Client: My target is a probable glycine cleavage system H protein from Thermoproteota, or possibly one domain of it: MANVRGFNIPEDLHYDVKNHVWAKVLEDGTVKIGLDDVGQTLAKKILFVRIRKPGTKVPKGKALAVLESAKWTGPVPSPLSGEIVAVNEEIKKKPKLINEDPYGDGWIIILKPEKLKEDLKTLVTGEEALKAQEKDILERGIKKE

The starting design is a 78-residue minibinder: DEELREERERYERGERVHKILREGKVFDENDELNNKKALKQMRKIKSKKDLEFFFEVVEIEMDEETKREAEKILREAR

Co-folded model of the target and the binder:
């Protein structure tokens, strides 16, 4: 797992870097989605998460979930258009899993993509993702503490 | 820079909407949505972008009748 300026950025995920959302294409063609390590740091301690229900169609850019910390409410914009087919019931009970394990138990939803190939072109992966994340971190002055 | 300005605006919107949600008691002490209080706050929000984000937050848990009224408020704000 690559480390960029103190943040963990797995190279095998697709990223919406501006919104700090990761996407993992699964073997069955569905896509697992969560908040990346930069995003969970910016959100601070997450107290509540509100997740759209399975069966909901979400266009790219629309919030698939909403996070609440002590003084802030923020969206998790979907990186892809599609239909939510599964939600992580455990983060509803323990929202800080998003902070503690953003790439594992902190996953948010699984999506059945509508336009997978087209939408993936708007995301970055591999070395390009590492470079884009580093640029974003430096430009925004983001620190992990 | 335009990207930094946009990020700052999105963050500040999150703070404003959070304050409206809490001060308006839109979610109760059990974290359950009060549909009538949500609509009351929507009618007061002046910024179109703040209103859109507020709705995006509350619609997740709104009942269908309230959602139809909320959508009407959004259309009239355009």
């Amino acid at each position: 797992m690559a480390n960029v300026r103190g943040f963990n950025i797995p190279e095998d995920l697709h990223y919406d870097v501006k919104n700090h959302v990761w996407a993992k294409v699964l073997e069955d063609g569905t896509v697992k989605i969560g908040l990346d390590d930069v995003g969970q740091t910016l959100a601070k301690k997450i107290l509540f998460v509100r997740i759209r229900k399975p069966g909901t169609k979400v266009p790219k850019g629309k919030a698939l979930a909403v996070l609440e910390s002590a003084k802030w409410t923020g969206p998790v914009p979907s990186p892809l258009s599609g239909e939510i087919v599964a939600v992580n019931e455990e983060i509803k009970k323990k929202p800080k899993l998003i902070n503690e394990d953003p790439y594992g138990d902190g996953w948010i939803i699984i999506l059945k993509p509508e336009k997978l190939k087209e939408d993936l072109k708007t995301l970055v992966t591999g070395e390009e993702a590492l470079k884009a994340q580093e640029k974003d971190i430096l430009e925004r002055g983001i620190k992990k503490e | 820079d335009e990207e930094l300005r946009e990020e700052r605006e999105r963050y500040e919107r999150g703070e404003r909407v959070h304050k409206i949600l809490r001060e308006g008691k839109v979610f109760d002490e059990n974290d359950e949505l009060n549909n009538k209080k949500a609509l009351k706050q929507m009618r007061k929000i002046k910024s179109k972008k703040d209103l859109e984000f507020f709705f995006e937050v509350v619609e997740i848990e709104m009942d269908e009748e309230t959602k139809r009224e909320a959508e009407k408020i959004l259309r009239e704000a355009r």

How does it sit?

Consultant: Mainly on its first and third helices. Helix 1 runs from the target's R140 to its A70–T73 stretch, where binder G14 and H18 make hydrogen bonds. Helix 3 covers target V66 and T73–P75 and pairs glutamates with R50, R52 and K62, while a binder loop reaches target F48 and R50. All structures and binding effects here are a model's estimates, presumably reasonable but not measured.

Client: Binder E15, in helix 1, only grazes target K71 and W72. Does E15A make the predicted binding less effective?

Consultant: No, about equally effective. Alanine grazes the same pair, so the glutamate probably adds little. The starting design remains the parent sequence, the best so far, against which each step is judged.

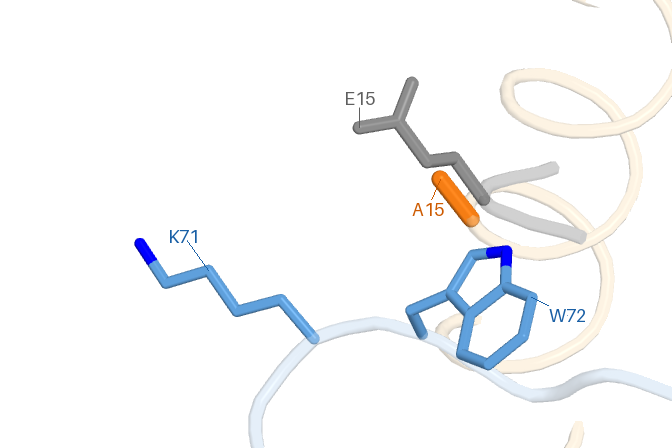
E15A beside target K71 and W72, with the old side chain in gray, the new one in orange and target residues in blue. In every panel, a dashed line is a polar contact in that particular model; some don't hold up in repeat predictions, and the text doesn't count them.

Client: In helix 3, I60 rests on target R50, R52 and V66. Is I60V a predicted gain, loss or wash?

Consultant: A loss, so I60 stays. Valine keeps R52 and V66 but not R50, and binder E56 and E61 lose their bonds to target A63 and R50. In this setting, the shorter side chain may change how the helix settles.

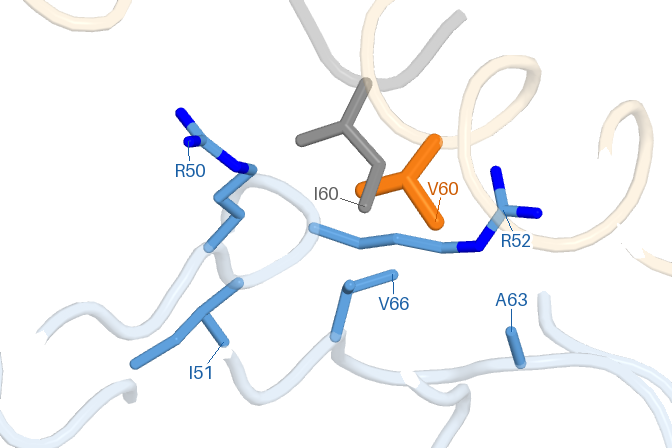
I60V with target R50, I51, R52, A63 and V66.

Client: E7, in helix 1, lies against target R140 and forms a salt bridge with it. Is binding impaired by E7R?

Consultant: Not at all; it is predicted to be enhanced, and R7 joins the parent sequence. Arginine still lies against R140, despite their like charges, and bridges to target D136 and E139. Removing a negative charge near those two acids may be what helps.

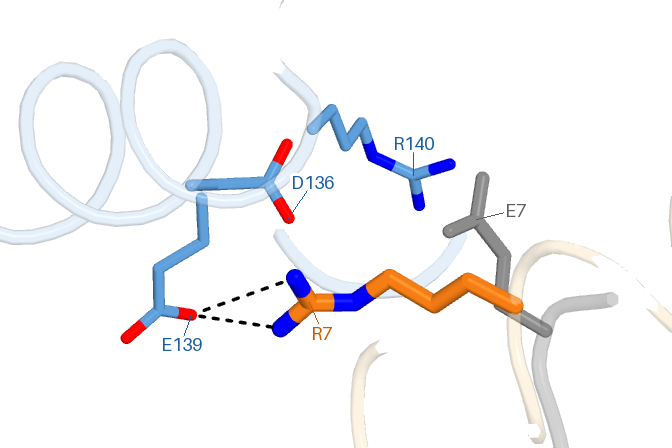
E7R with target D136, E139 and R140.

Client: Loop residue D31 touches target F48 and pairs with R50, close to E68. Would you estimate that D31N strengthens, weakens or preserves binding?

Consultant: Strengthens, by this estimate, and it is carried forward. Asparagine keeps F48 and has a backbone hydrogen bond to R50, whose salt bridge now comes from binder E61. A neutral side chain of similar shape plausibly relieves repulsion from target E68.

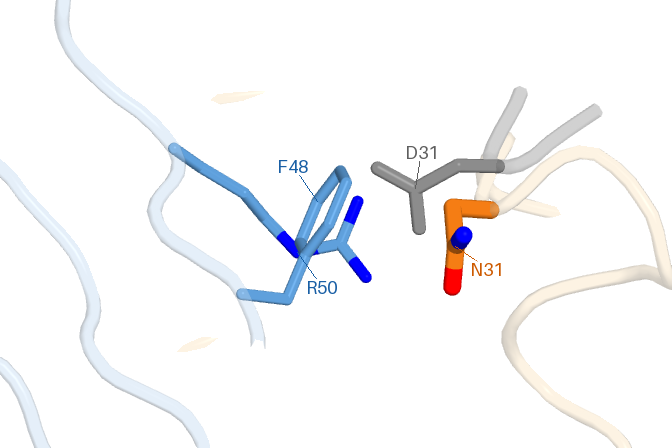
D31N with target F48 and R50.

Client: F53, in helix 3, now sits on target G74 and P75. How does F53Y compare with the parent sequence in predicted affinity?

Consultant: It outperforms it and becomes the new parent sequence. Tyrosine covers T73, G74 and P75 and hydrogen-bonds to the T73 backbone. The likely benefit is keeping a flat ring on this strand while adding a hydroxyl to anchor it.

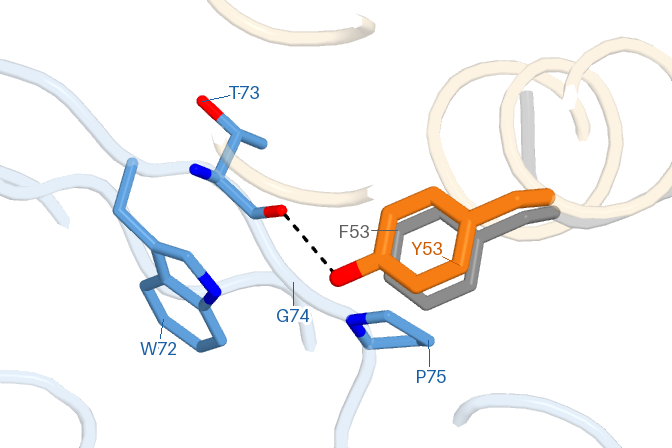
F53Y with target W72, T73, G74 and P75.

Client: L21 in helix 1 touches target T73, N31 contacts F48 and R50, and Y53 lies along T73–P75. Is the binder improved by L21T/N31V/Y53I?

Consultant: It appears not; predicted binding worsens sharply, and all three are dropped. The model finds no reliable placement for the binder, so there are no new contacts to interpret. Losing the ring and hydroxyl at 53 could matter, but no single replacement can be blamed.

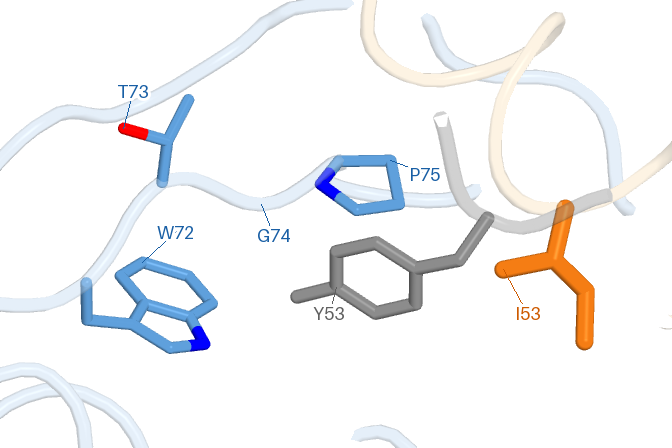
Y53I, one of the three replacements, with target W72, T73, G74 and P75.

Client: Y11 in helix 1 leans on target W72 and hydrogen-bonds to the L42 backbone. Loop residue F27 touches target R50, as does E61 in helix 3, which also forms a salt bridge there. Does Y11R/F27I/E61Q make binding less effective?

Consultant: No, more effective in the prediction, and all three are kept. R11 preserves both tyrosine contacts, though it sits near the positive target K44. I27 hardly reaches R50, and Q61 swaps the salt bridge for a hydrogen bond. Binder V57 also picks up target P75. These contacts don't clearly explain the gain, so the credit belongs to the set.

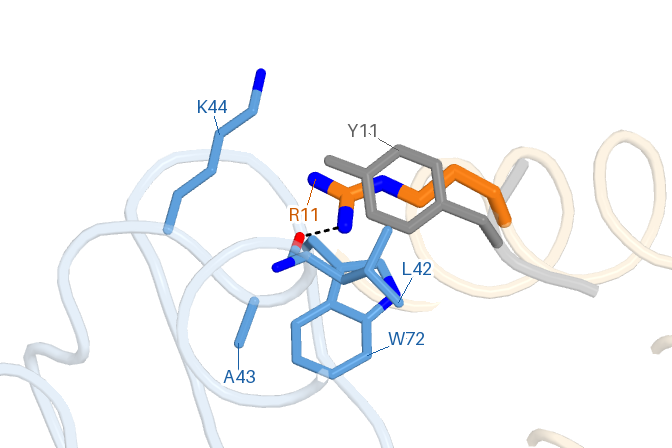
Y11R, one of the three replacements, with target L42, A43, K44 and W72.

Client: E59, in helix 3, forms salt bridges with target R52 and K62. Gain, loss or wash for E59K?

Consultant: A large predicted loss, so E59 stays. Lysine finds no lasting contact, and binder E15, V57 and I60 lose touch with target W72, P75 and I51, respectively. Reversing the charge probably turns attraction to two basic residues into repulsion, unsettling the wider interface.

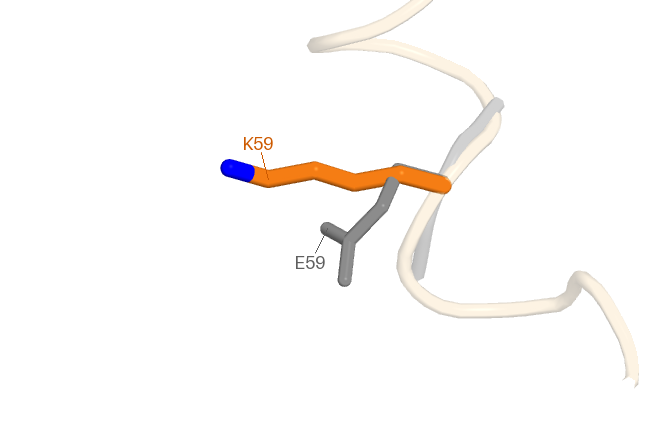
E59K, with the old binder overlaid on the new pose and no target residue near enough to draw.

Client: E56, in the same helix, rests against target P75. Is binding impaired by E56Q?

Consultant: No, it is predicted to be preserved, and the parent sequence is unchanged. Glutamine rests on P75 too, suggesting that this contact doesn't depend on charge.

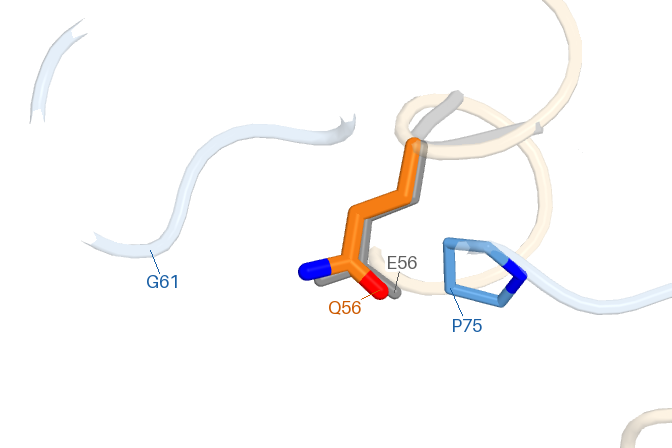
E56Q with target G61 and P75.

Client: E15 currently lies against target W72. What is your estimate for E15Q: stronger, weaker or preserved binding?

Consultant: Preserved, by this estimate, and E15 is retained. Glutamine merely brushes K71 and W72. Together with the alanine result, this suggests a peripheral position that tolerates change.

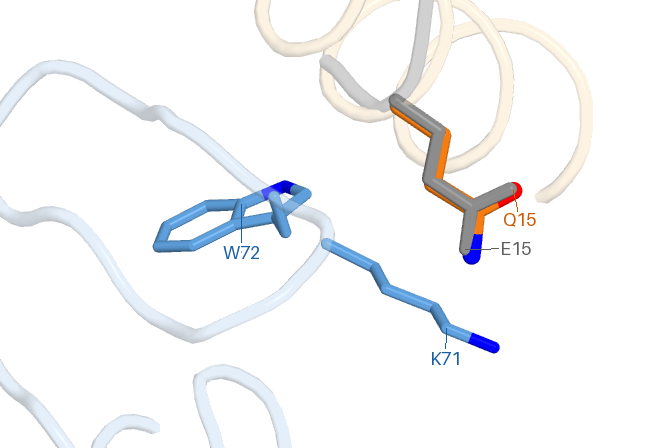
E15Q with target K71 and W72.

Client: Y53 covers target T73–P75 and bonds to the T73 backbone. How does Y53R compare with the parent sequence in affinity?

Consultant: It is predicted to fall far short, so tyrosine stays. Arginine keeps only P75, and binder R10 ends up near the like charges of target K18 and R140. A flexible, charged chain seems a poor substitute for a ring on this uncharged stretch.

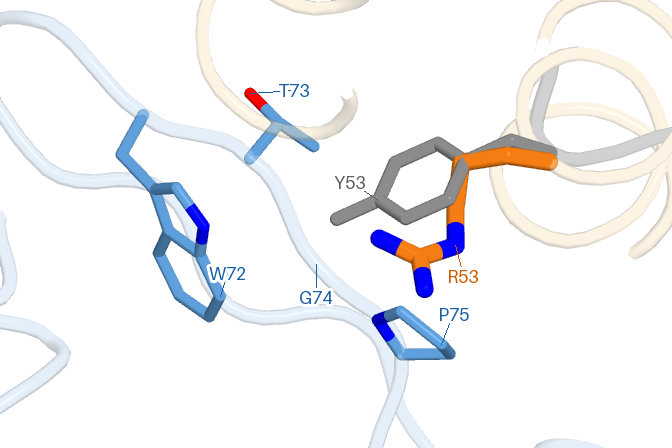
Y53R with target W72, T73, G74 and P75.

Client: L4, near the start of helix 1, scarcely reaches target E139. Is the binder improved by L4M?

Consultant: It appears not; predicted binding hardly changes, and L4 remains. Methionine does settle against E139, but a greasy contact with a charged residue at the interface's edge is probably worth little.

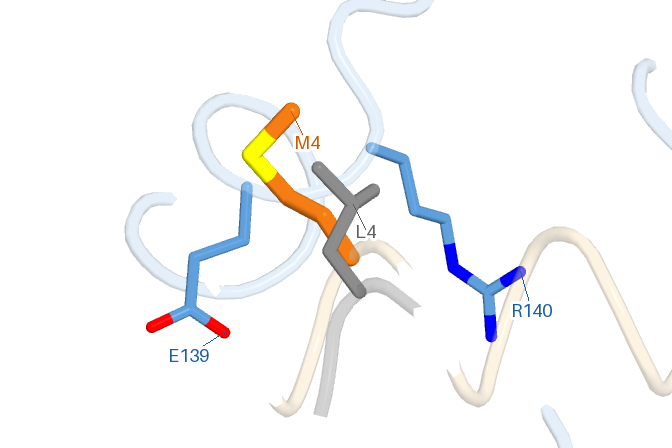
L4M with target E139 and R140.

Client: Back at Y53, with its hold on target T73, G74 and P75, does Y53M make binding less effective?

Consultant: Yes, less effective in the model, so it is not kept. Methionine only skims P75, the hydrogen bond disappears, and binder V57 and E15 lose their contacts with target P75 and W72. Hydrophobicity alone seems insufficient; the ring's shape and the hydroxyl probably both count.

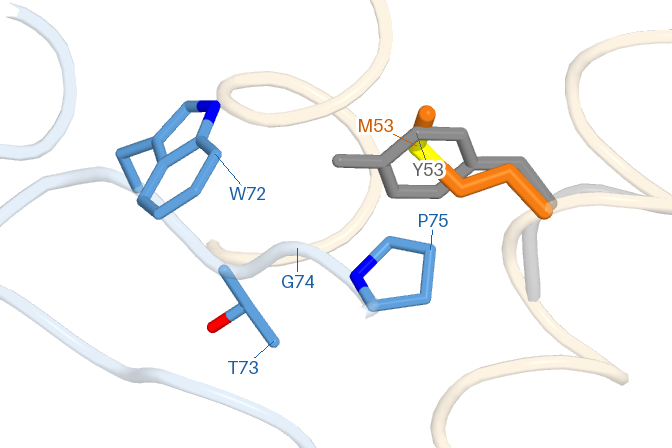
Y53M with target W72, T73, G74 and P75.

Client: In the present parent sequence, I60 touches target I51 and R52. Is I60V a gain, loss or wash here?

Consultant: A predicted wash, and I60 stays. Valine contacts R52, A63 and V66, while binder I27 and N31 pick up contacts with target R50. The same replacement hurt earlier, when isoleucine itself touched R50, so its cost seems to depend on the surrounding residues.

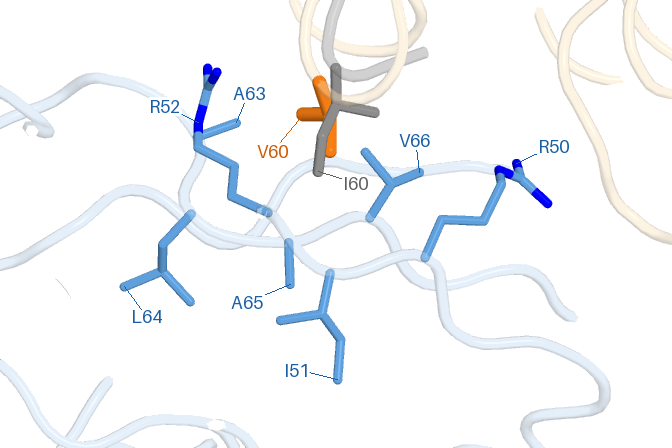
I60V with target R50, I51, R52, A63, L64, A65 and V66.

Client: R7 bridges to target D136 and E139 and lies against R140. In helix 3, F55 has no consistent target contact, and Q61 hydrogen-bonds to R50. Is binding impaired by R7K/F55Y/Q61E?

Consultant: No, the prediction has it preserved, and the parent sequence stands. K7 reproduces the arginine's contacts, Y55 stays clear of the target, and E61 restores the salt bridge with R50. Each looks like a conservative exchange, although opposing effects could cancel.

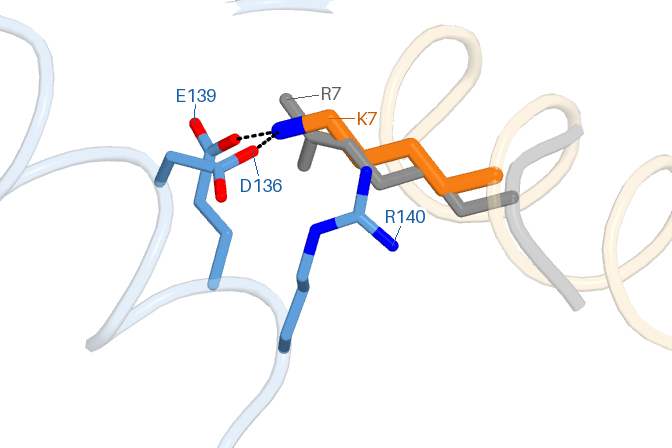
R7K, one of the three replacements, with target D136, E139 and R140.

Client: Given those salt bridges from R7 to target D136 and E139, and its contact with R140, do you estimate that R7S strengthens, weakens or preserves binding?

Consultant: Preserves it, by this estimate, so R7 is retained. Serine gives up both bridges but touches and hydrogen-bonds to R140, which binder L4 now contacts too. The bridges therefore look dispensable, and the earlier gain may owe more to losing glutamate than to acquiring arginine.

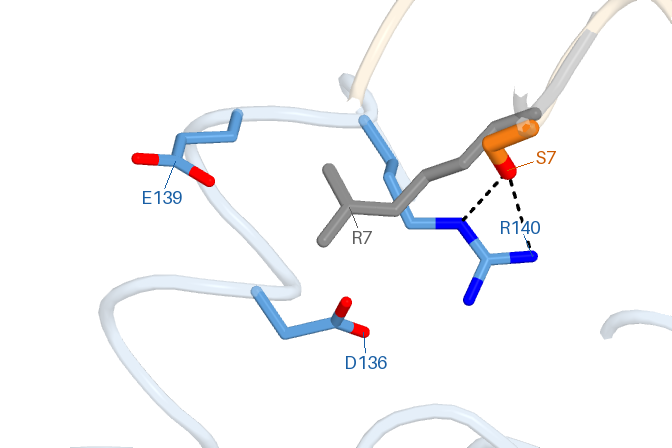
R7S with target D136, E139 and R140.

Client: Which design is best overall?

Consultant: The one carrying E7R/Y11R/F27I/D31N/F53Y/E61Q. It is predicted to bind far better than the start, with a confidently modelled interface.

Its sequence is: DEELRERRERRERGERVHKILREGKVIDENNELNNKKALKQMRKIKSKKDLEYFFEVVEIQMDEETKREAEKILREAR

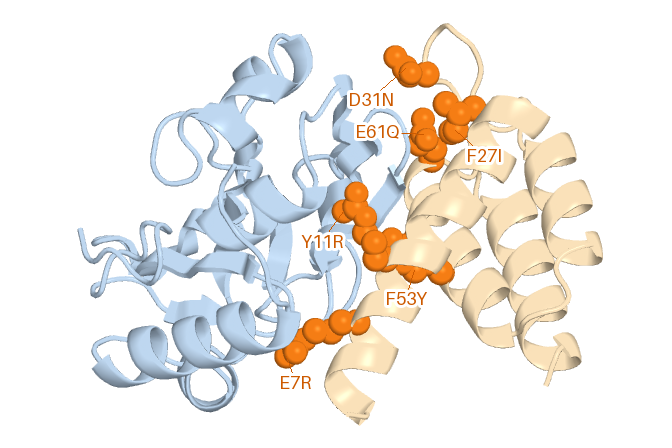
The whole final complex, with the target in pale blue, the binder in pale orange and side chains that differ from the start as orange spheres.

Client: So what does this target want from a binder?

Consultant: The predictions favor tyrosine at binder position 53, covering target T73–P75 and bonding to its backbone, and an acid at 59 facing target R52 and K62. Binder G14, H18 and V57 also contact the region around target T73, though no step varies them. Position 31 does better with neutral asparagine than aspartate near target E68. Position 7 takes arginine or serine, and lysine in combination. Isoleucine is the safer choice at 60. R11, I27 and Q61 are favored only as a set, while 4, 15 and 56 tolerate the replacements tried.

The predictions argue against lysine at 59, arginine or methionine at 53, acids at 7 and 31, and the L21T/N31V/Y53I combination. They favor weighing all the charges around a position, since a salt bridge can come with repulsion from the residue next door.